Researcher: The target is fatty acid-binding protein 5: MASLKDLEGKWRLMESHGFEEYMKELGVGLALRKMAAMAKPDCIITCDGNNITVKTESTVKTTVFSCNLGEKFDETTADGRKTETVCTFQDGALVQHQQWDGKESTITRKLKDGKMIVECVMNNATCTRVYEKVQ

The starting design is an 81-residue minibinder: GPEEEEEEEEALERRLERLIAIAAMIIQLIRRFEAKVANLDPSSPSAQAQRRELEELIYRLREIKKDAKAEMAALAAALQQ

Predicted starting complex, target first:
Amino acid sequence: MASLKDLEGKWRLMESHGFEEYMKELGVGLALRKMAAMAKPDCIITCDGNNITVKTESTVKTTVFSCNLGEKFDETTADGRKTETVCTFQDGALVQHQQWDGKESTITRKLKDGKMIVECVMNNATCTRVYEKVQ
Amino acid sequence: GPEEEEEEEEALERRLERLIAIAAMIIQLIRRFEAKVANLDPSSPSAQAQRRELEELIYRLREIKKDAKAEMAALAAALQQ
């Protein structure tokens, strides 16, 4: 079973399925959805014990958050939501659970066949994004 | 009622403000990519490939800008009815 340490590194987006539908479910407008869909972000994950930092870099926007596993924190998402967020590590996956305005979304990051599979869920919308490790 | 209409107008106004900010970001990105194109060495094969890539990104950004402007116009019209 993969550990949190195995998710550490710089990852580059290679495939994206369902991302526009997920963003629409989040309430993201058409123009921003199209800009986000054309982006090919890198995701940089660093771990220091129980503290994680996830940085997403793209031509459109860079976001970063740091947190301790199991502890709630305030997050400002790339699309401008202000969420209460908790990150946990469960069954080989980093699980990011966001709550705002009575709504929720979950982002799960796990290794499969040397790739990082990111699954984003909001209501009935499921998005899968596949990242490969950058040297 | 009047209270519901005020809340709806405020939501439309906030959405319009966000679109204006997005349009400004698109213009800024286009200018940055155009500047990169202008600074490329036209005799370099790798620069020629990069030029084509940047021009494709600029084209896509211009299309998104058109969509954003159309949405802004629709929101402005909704606010005036």
């Amino acid at each position: 079973m993969a550990s949190l340490k195995d998710l550490e590194g710089k990852w580059r987006l290679m495939e994206s399925h369902g991302f526009e539908e997920y963003m629409k479910e989040l309430g993201v407008g058409l123009a921003l959805r199209k800009m986000a869909a054309m982006a090919k972000p890198d995701c940089i994950i660093t771990c220091d014990g129980n503290n994680i930092t996830v940085k997403t870099e793209s031509t459109v926007k860079t976001t970063v958050f740091s947190c301790n596993l199991g502890e709630k924190f305030d997050e400002t998402t790339a699309d401008g939501r202000k969420t209460e967020t908790v990150c946990t590590f469960q069954d080989g996956a980093l699980v990011q659970h966001q709550q705002w305005d009575g709504k929720e979304s979950t982002i799960t990051r796990k290794l499969k066949d040397g790739k990082m599979i990111v699954e984003c869920v909001m209501n009935n919308a499921t998005c899968t994004r596949v990242y490969e490790k950058v040297q | 009622g009047p209270e519901e209409e005020e809340e709806e107008e405020e939501a439309l106004e906030r959405r319009l403000e966000r679109l204006i900010a997005i349009a400004a970001m698109i213009i800024q990105l286009i200018r940055r990519f155009e500047a990169k194109v202008a600074n490329l060495d036209p005799s370099s094969p790798s620069a020629q490939a990069q030029r084509r890539e940047l021009e494709e990104l600029i084209y896509r950004l211009r299309e998104i800008k058109k969509d954003a402007k159309a949405e802004m116009a629709a929101l402005a019209a909704a606010l005036q009815q």

How does it sit on the target?

Modeller: This helical binder has no reliably predicted placement. Every structure and outcome here is computed, with no binding measurements behind it.

Researcher: Describe the change in predicted affinity from R60W+I64M+D67Y.

Modeller: Predicted affinity falls. The binder's second helix trades two charges for aromatics and an isoleucine for methionine. Neither version docks convincingly, so contacts cannot explain the drop.

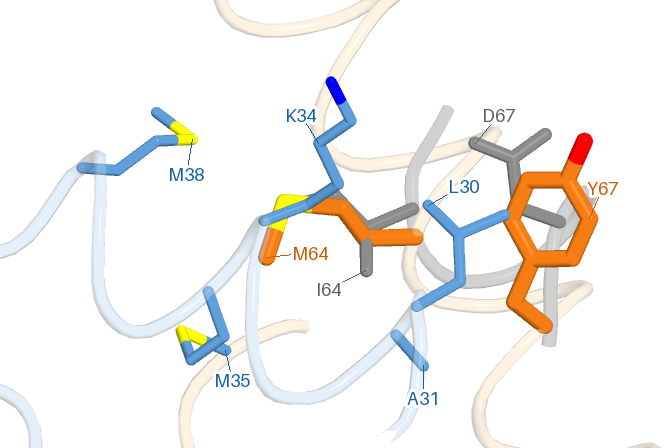
I64M+D67Y near target Leu30, Ala31, Lys34 and Met35, with old side chains gray, new ones orange and target residues blue. These views use one predicted model apiece and draw its polar contacts as dashes; some don't hold up in repeat predictions, and the text doesn't count them.

Researcher: How does E10R+E13R+I64V alter the interaction?

Modeller: The modelled interaction is essentially unaltered. Reversing two first-helix charges and shortening binder Ile64 leaves the placement unresolved. The start remains the incumbent, our best design so far.

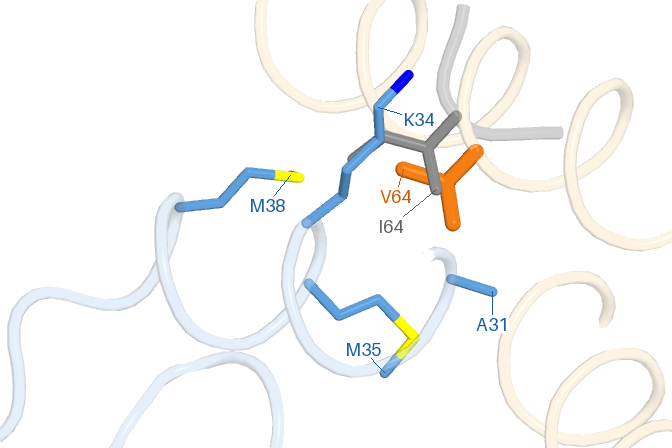
I64V near target Ala31, Lys34, Met35 and Met38.

Researcher: Would I64V+D67I+Q80R bind weaker or stronger?

Modeller: Stronger, the prediction says, and it becomes the incumbent. A defined pose emerges: binder Val64 rests against target Ala31 and Lys34, and binder Ile67 against target Leu30 and Ala31. Binder Arg80 makes no lasting contact. Replacing aspartate with a hydrocarbon plausibly suits this nonpolar patch, though D67I is not isolated.

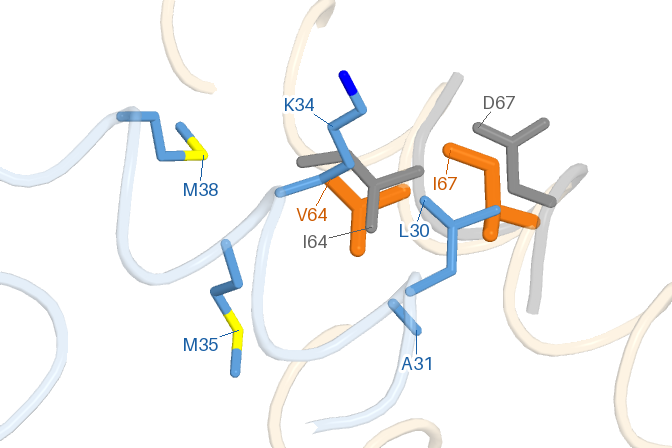
I64V+D67I near target Leu30, Ala31 and Lys34.

Researcher: Is L19Y+R32Y+I67V an upgrade or a downgrade?

Modeller: A large predicted downgrade. Binder Leu19 and Arg32 graze target Ala31 and Thr59 respectively in the incumbent, while the variant has no dependable pose. The tyrosines may crowd the edges, or valine may cover target Leu30 less well.

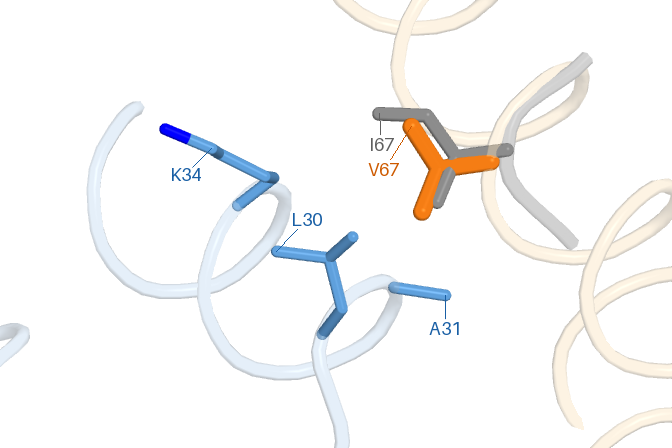
I67V, overlaid on the earlier pose, near target Leu30, Ala31 and Lys34.

Researcher: Does I22R+R60P bind more tightly or more loosely?

Modeller: Far more loosely, by prediction. The incumbent's Ile22 lies against target Leu32, and its Arg60 against target Met38; the variant finds no clear placement. Charge beside leucine could be costly, as could proline within a helix.

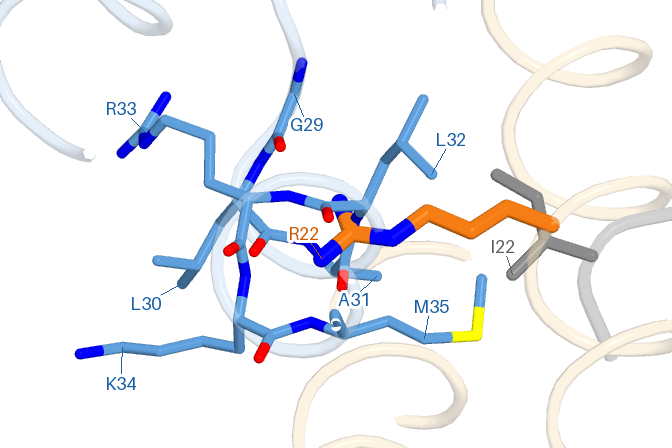
I22R, overlaid on the earlier pose, near target Ala31, Leu32 and Met35.

Researcher: Explain what L19Y+R60W+A68F does to binding.

Modeller: It severely impairs predicted binding, and the pose becomes uncertain. Binder Leu19 and Ala68 both skim target Ala31, perhaps leaving little room for rings. Tryptophan may also fit target Met38 less well than flexible arginine.

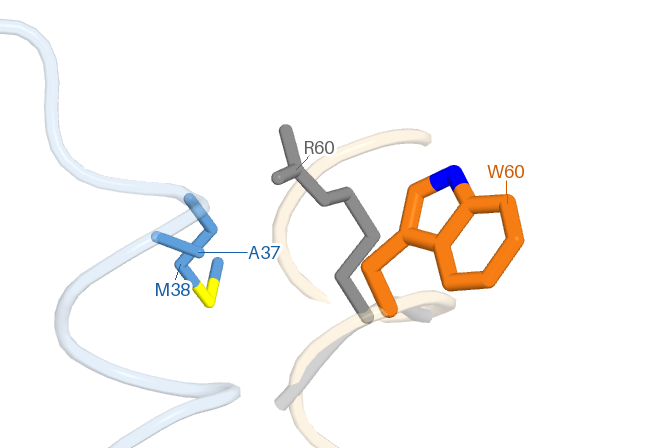
R60W, overlaid on the earlier pose, near target Ala37 and Met38.

Researcher: What happens to predicted affinity with F33L+I67Q?

Modeller: Predicted affinity falls sharply, with no settled pose. Binder Phe33 only brushes target Thr59, whereas binder Ile67 covers target Leu30 and Ala31. A polar amide on that patch is the likelier culprit, but the substitutions come together.

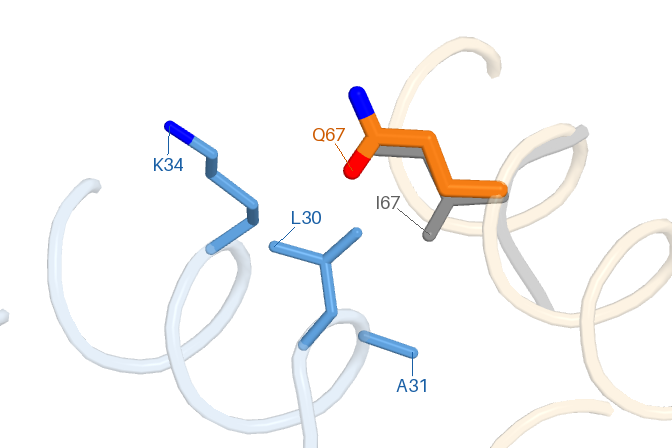
I67Q, overlaid on the earlier pose, near target Leu30, Ala31 and Lys34.

Researcher: State how I22L+A68M alters the interaction.

Modeller: The computed interaction is diminished, and docking becomes unreliable. Leucine changes the branching of the side chain against target Leu32, while methionine adds length where alanine just reaches target Ala31. Both are nonpolar, so shape may be the problem.

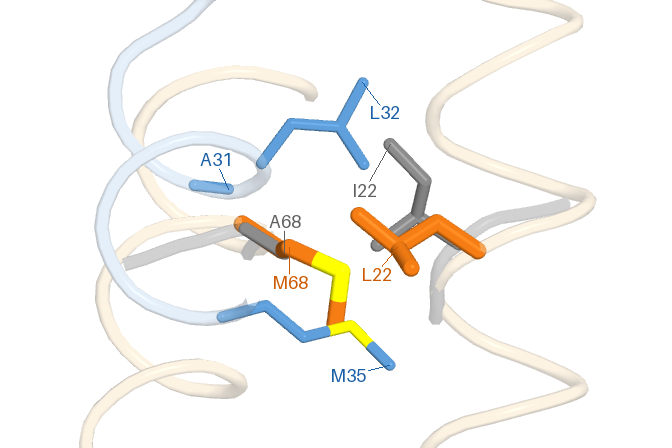
I22L+A68M near target Ala31, Leu32 and Met35.

Researcher: Would E13R+M25H+R62K bind weaker than the incumbent, or stronger?

Modeller: Stronger, as modelled, and all three substitutions carry forward. Binder Met25 leans on target Met35, whereas its replacement, His25, hydrogen-bonds to the backbone of target Val60. That directional bond may help fix the first helix in place. Binder positions 13 and 62 make no persistent contact before or after, though they could contribute indirectly.

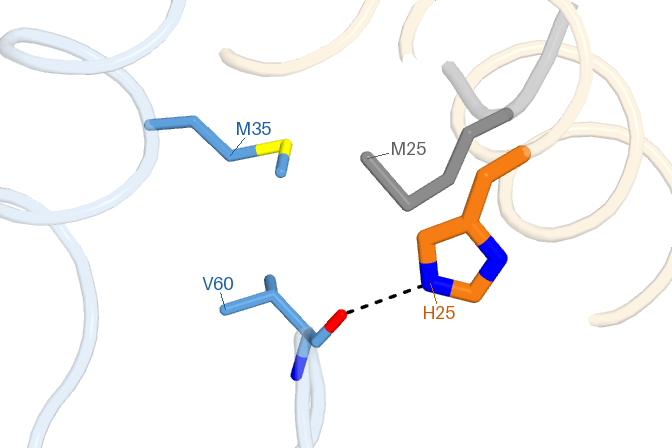
M25H near target Met35 and Val60.

Researcher: For binding, is L57G+L61M+E71I an upgrade or a downgrade?

Modeller: A steep downgrade in the prediction, leaving no trustworthy pose. In the incumbent, target Met38 meets binder Leu61 and, lightly, Leu57, while binder Glu71 hydrogen-bonds to the backbone of target Leu30 and Ala31. Isoleucine's side chain cannot make those bonds, and glycine may loosen the helix.

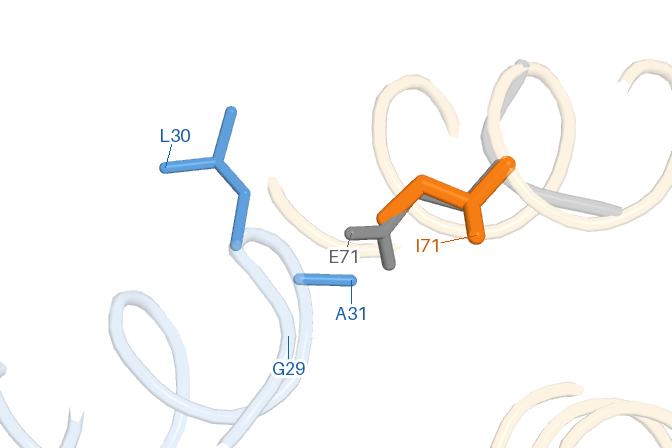
E71I, overlaid on the earlier pose, near target Gly29, Leu30 and Ala31.

Researcher: Does I22Y+L29F+R60L hold the target more tightly or more loosely?

Modeller: Much more loosely, the model predicts. The incumbent's Ile22 meets target Leu32 and Met35, its Leu29 target Val60, and its Arg60 target Met38. The variant lacks a definite placement, possibly because two new rings overfill already packed positions.

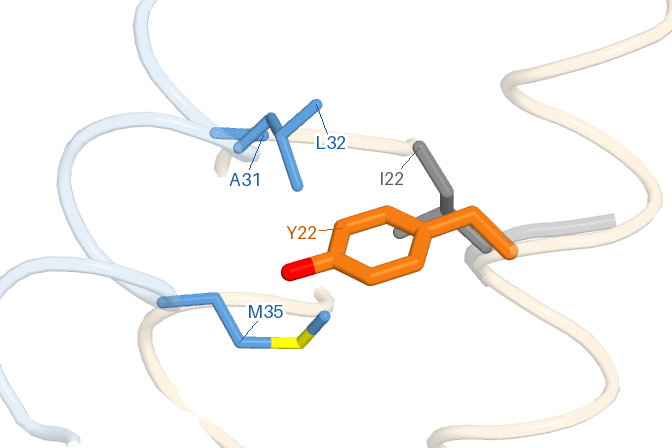
I22Y, overlaid on the earlier pose, near target Ala31, Leu32 and Met35.

Researcher: What does L29V+F33N do to binding?

Modeller: It impairs predicted binding. Binder Val29 keeps the contact with target Val60, binder Asn33 still grazes target Thr59, and binder His25 gains packing against target Met35. These contacts do not explain the loss, though smaller side chains may bury less nonpolar surface.

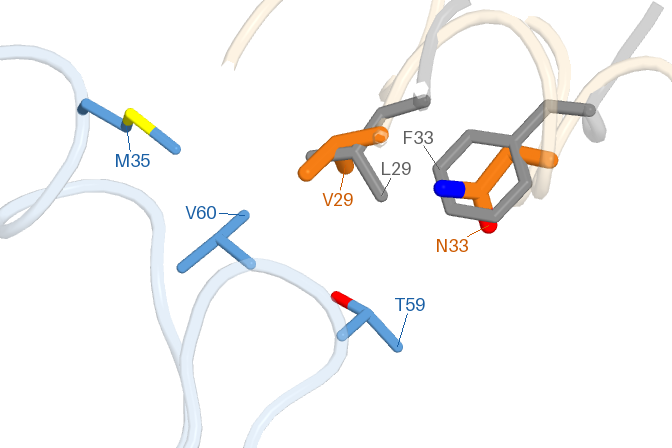
L29V+F33N near target Met35, Thr59 and Val60.

Researcher: Describe how predicted affinity responds to R60M+L61Y+E71L.

Modeller: Predicted affinity falls, and the binder sits differently. Its position 60 moves from target Met38 to Ala31, Leu32 and Met35. Binder Tyr61 and Leu71 have no steady partners, giving up packing on target Met38 and the backbone hydrogen bonds respectively. The new contacts apparently fail to compensate.

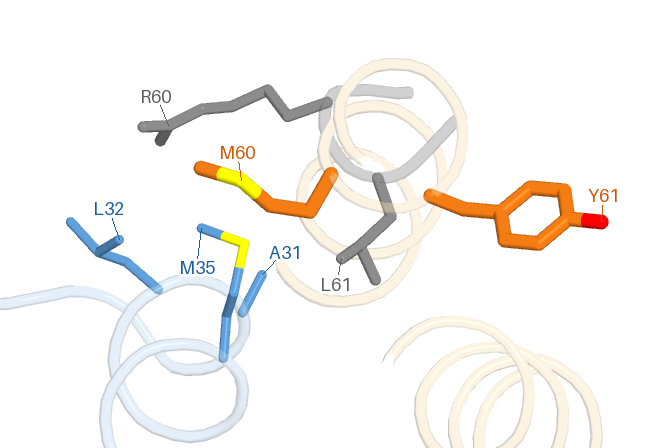
R60M+L61Y, with the old binder overlaid on the new pose, near target Ala31, Leu32 and Met35.

Researcher: How does H25W+A68Y alter the interaction?

Modeller: The modelled interaction is greatly diminished, with no clear pose. Tryptophan may be too large to reproduce histidine's bond to target Val60, and tyrosine may crowd target Ala31, which alanine only skims.

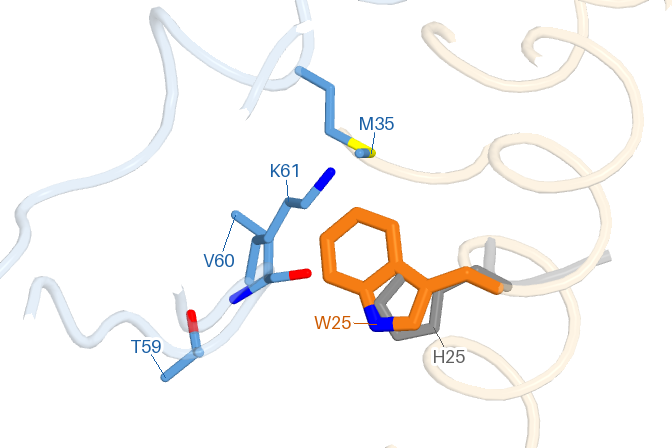
H25W, overlaid on the earlier pose, near target Met35, Val60 and Lys61.

Researcher: Would I22T+I26A bind weaker or stronger?

Modeller: Stronger is the prediction, making this the incumbent. Both side chains shrink and their contacts lighten: binder Thr22 with target Leu32 and Met35, binder Ala26 with target Met35. Meanwhile binder His25 now presses against target Met35, and binder Leu57 against target Met38. Removing bulk may let the surrounding residues seat better.

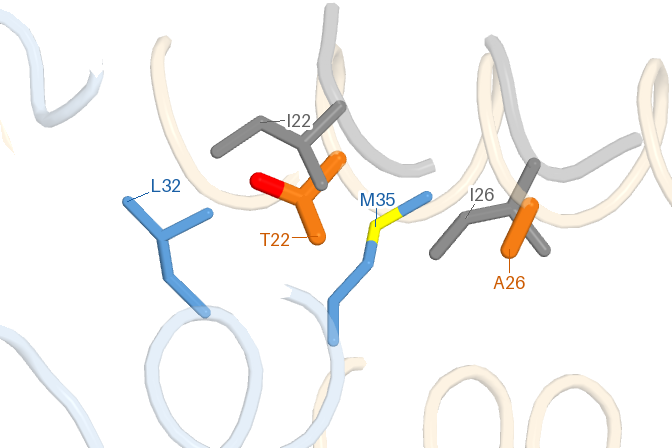
I22T+I26A near target Leu32 and Met35.

Researcher: Is L19E+Q28R an upgrade or a downgrade?

Modeller: A predicted upgrade, and both substitutions stay. Binder Glu19 brushes target Gly29 as well as Ala31, which leucine already reached; binder position 28 still has no regular partner. Binder Thr22 gains packing on target Ala31, and binder Ile67 on target Lys34, while binder Glu71 loses its backbone hydrogen bonds. A small reseating may account for the gain, but the cause is unclear.

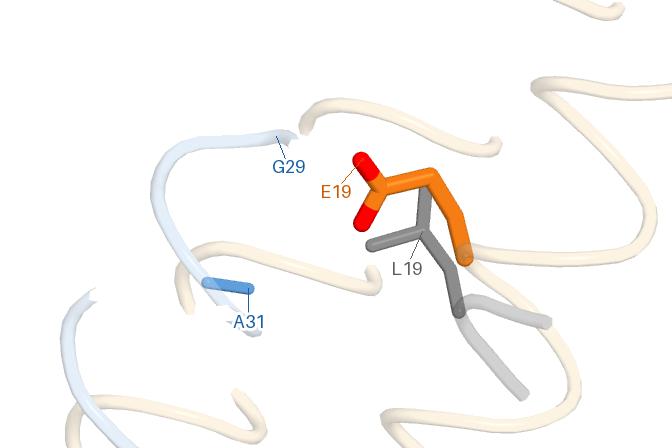
L19E near target Gly29 and Ala31.

Researcher: Which design is best overall?

Modeller: This incumbent, with a confidently modelled interface and far better predicted binding than the start: GPEEEEEEEEALRRRLEREIATAAHAIRLIRRFEAKVANLDPSSPSAQAQRRELEELIYRLKEVKKIAKAEMAALAAALRQ

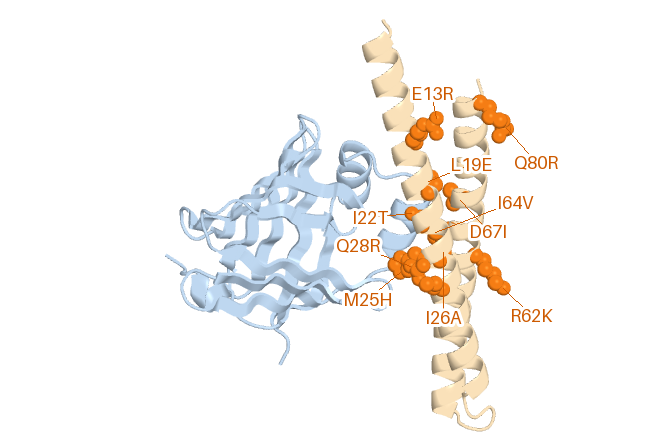
The final complex, with the target pale blue, the binder pale orange and side chains that differ from the start as orange spheres.

Researcher: What does this target want from a binder?

Modeller: The predictions favor mostly nonpolar cover for the target's helical stretch from Leu30 to Met38. On the binder's second helix, Ile67 covers target Leu30, Ala31 and Lys34, and binder Val64 covers target Ala31, Lys34 and Met35. Binder Leu57, Arg60 and Leu61 gather around target Met38.

On the first helix, they favor small residues at 22 and 26, histidine at 25 to bond with the backbone of target Val60, and hydrophobic Leu29 and Phe33 against target Val60 and Thr59 respectively.

They disfavor variants with added bulk at binder positions 22, 25 or 68, tyrosine at 19, polar residues at 67, or proline or glycine in the second helix. Because substitutions always come in groups here, each preference remains an inference.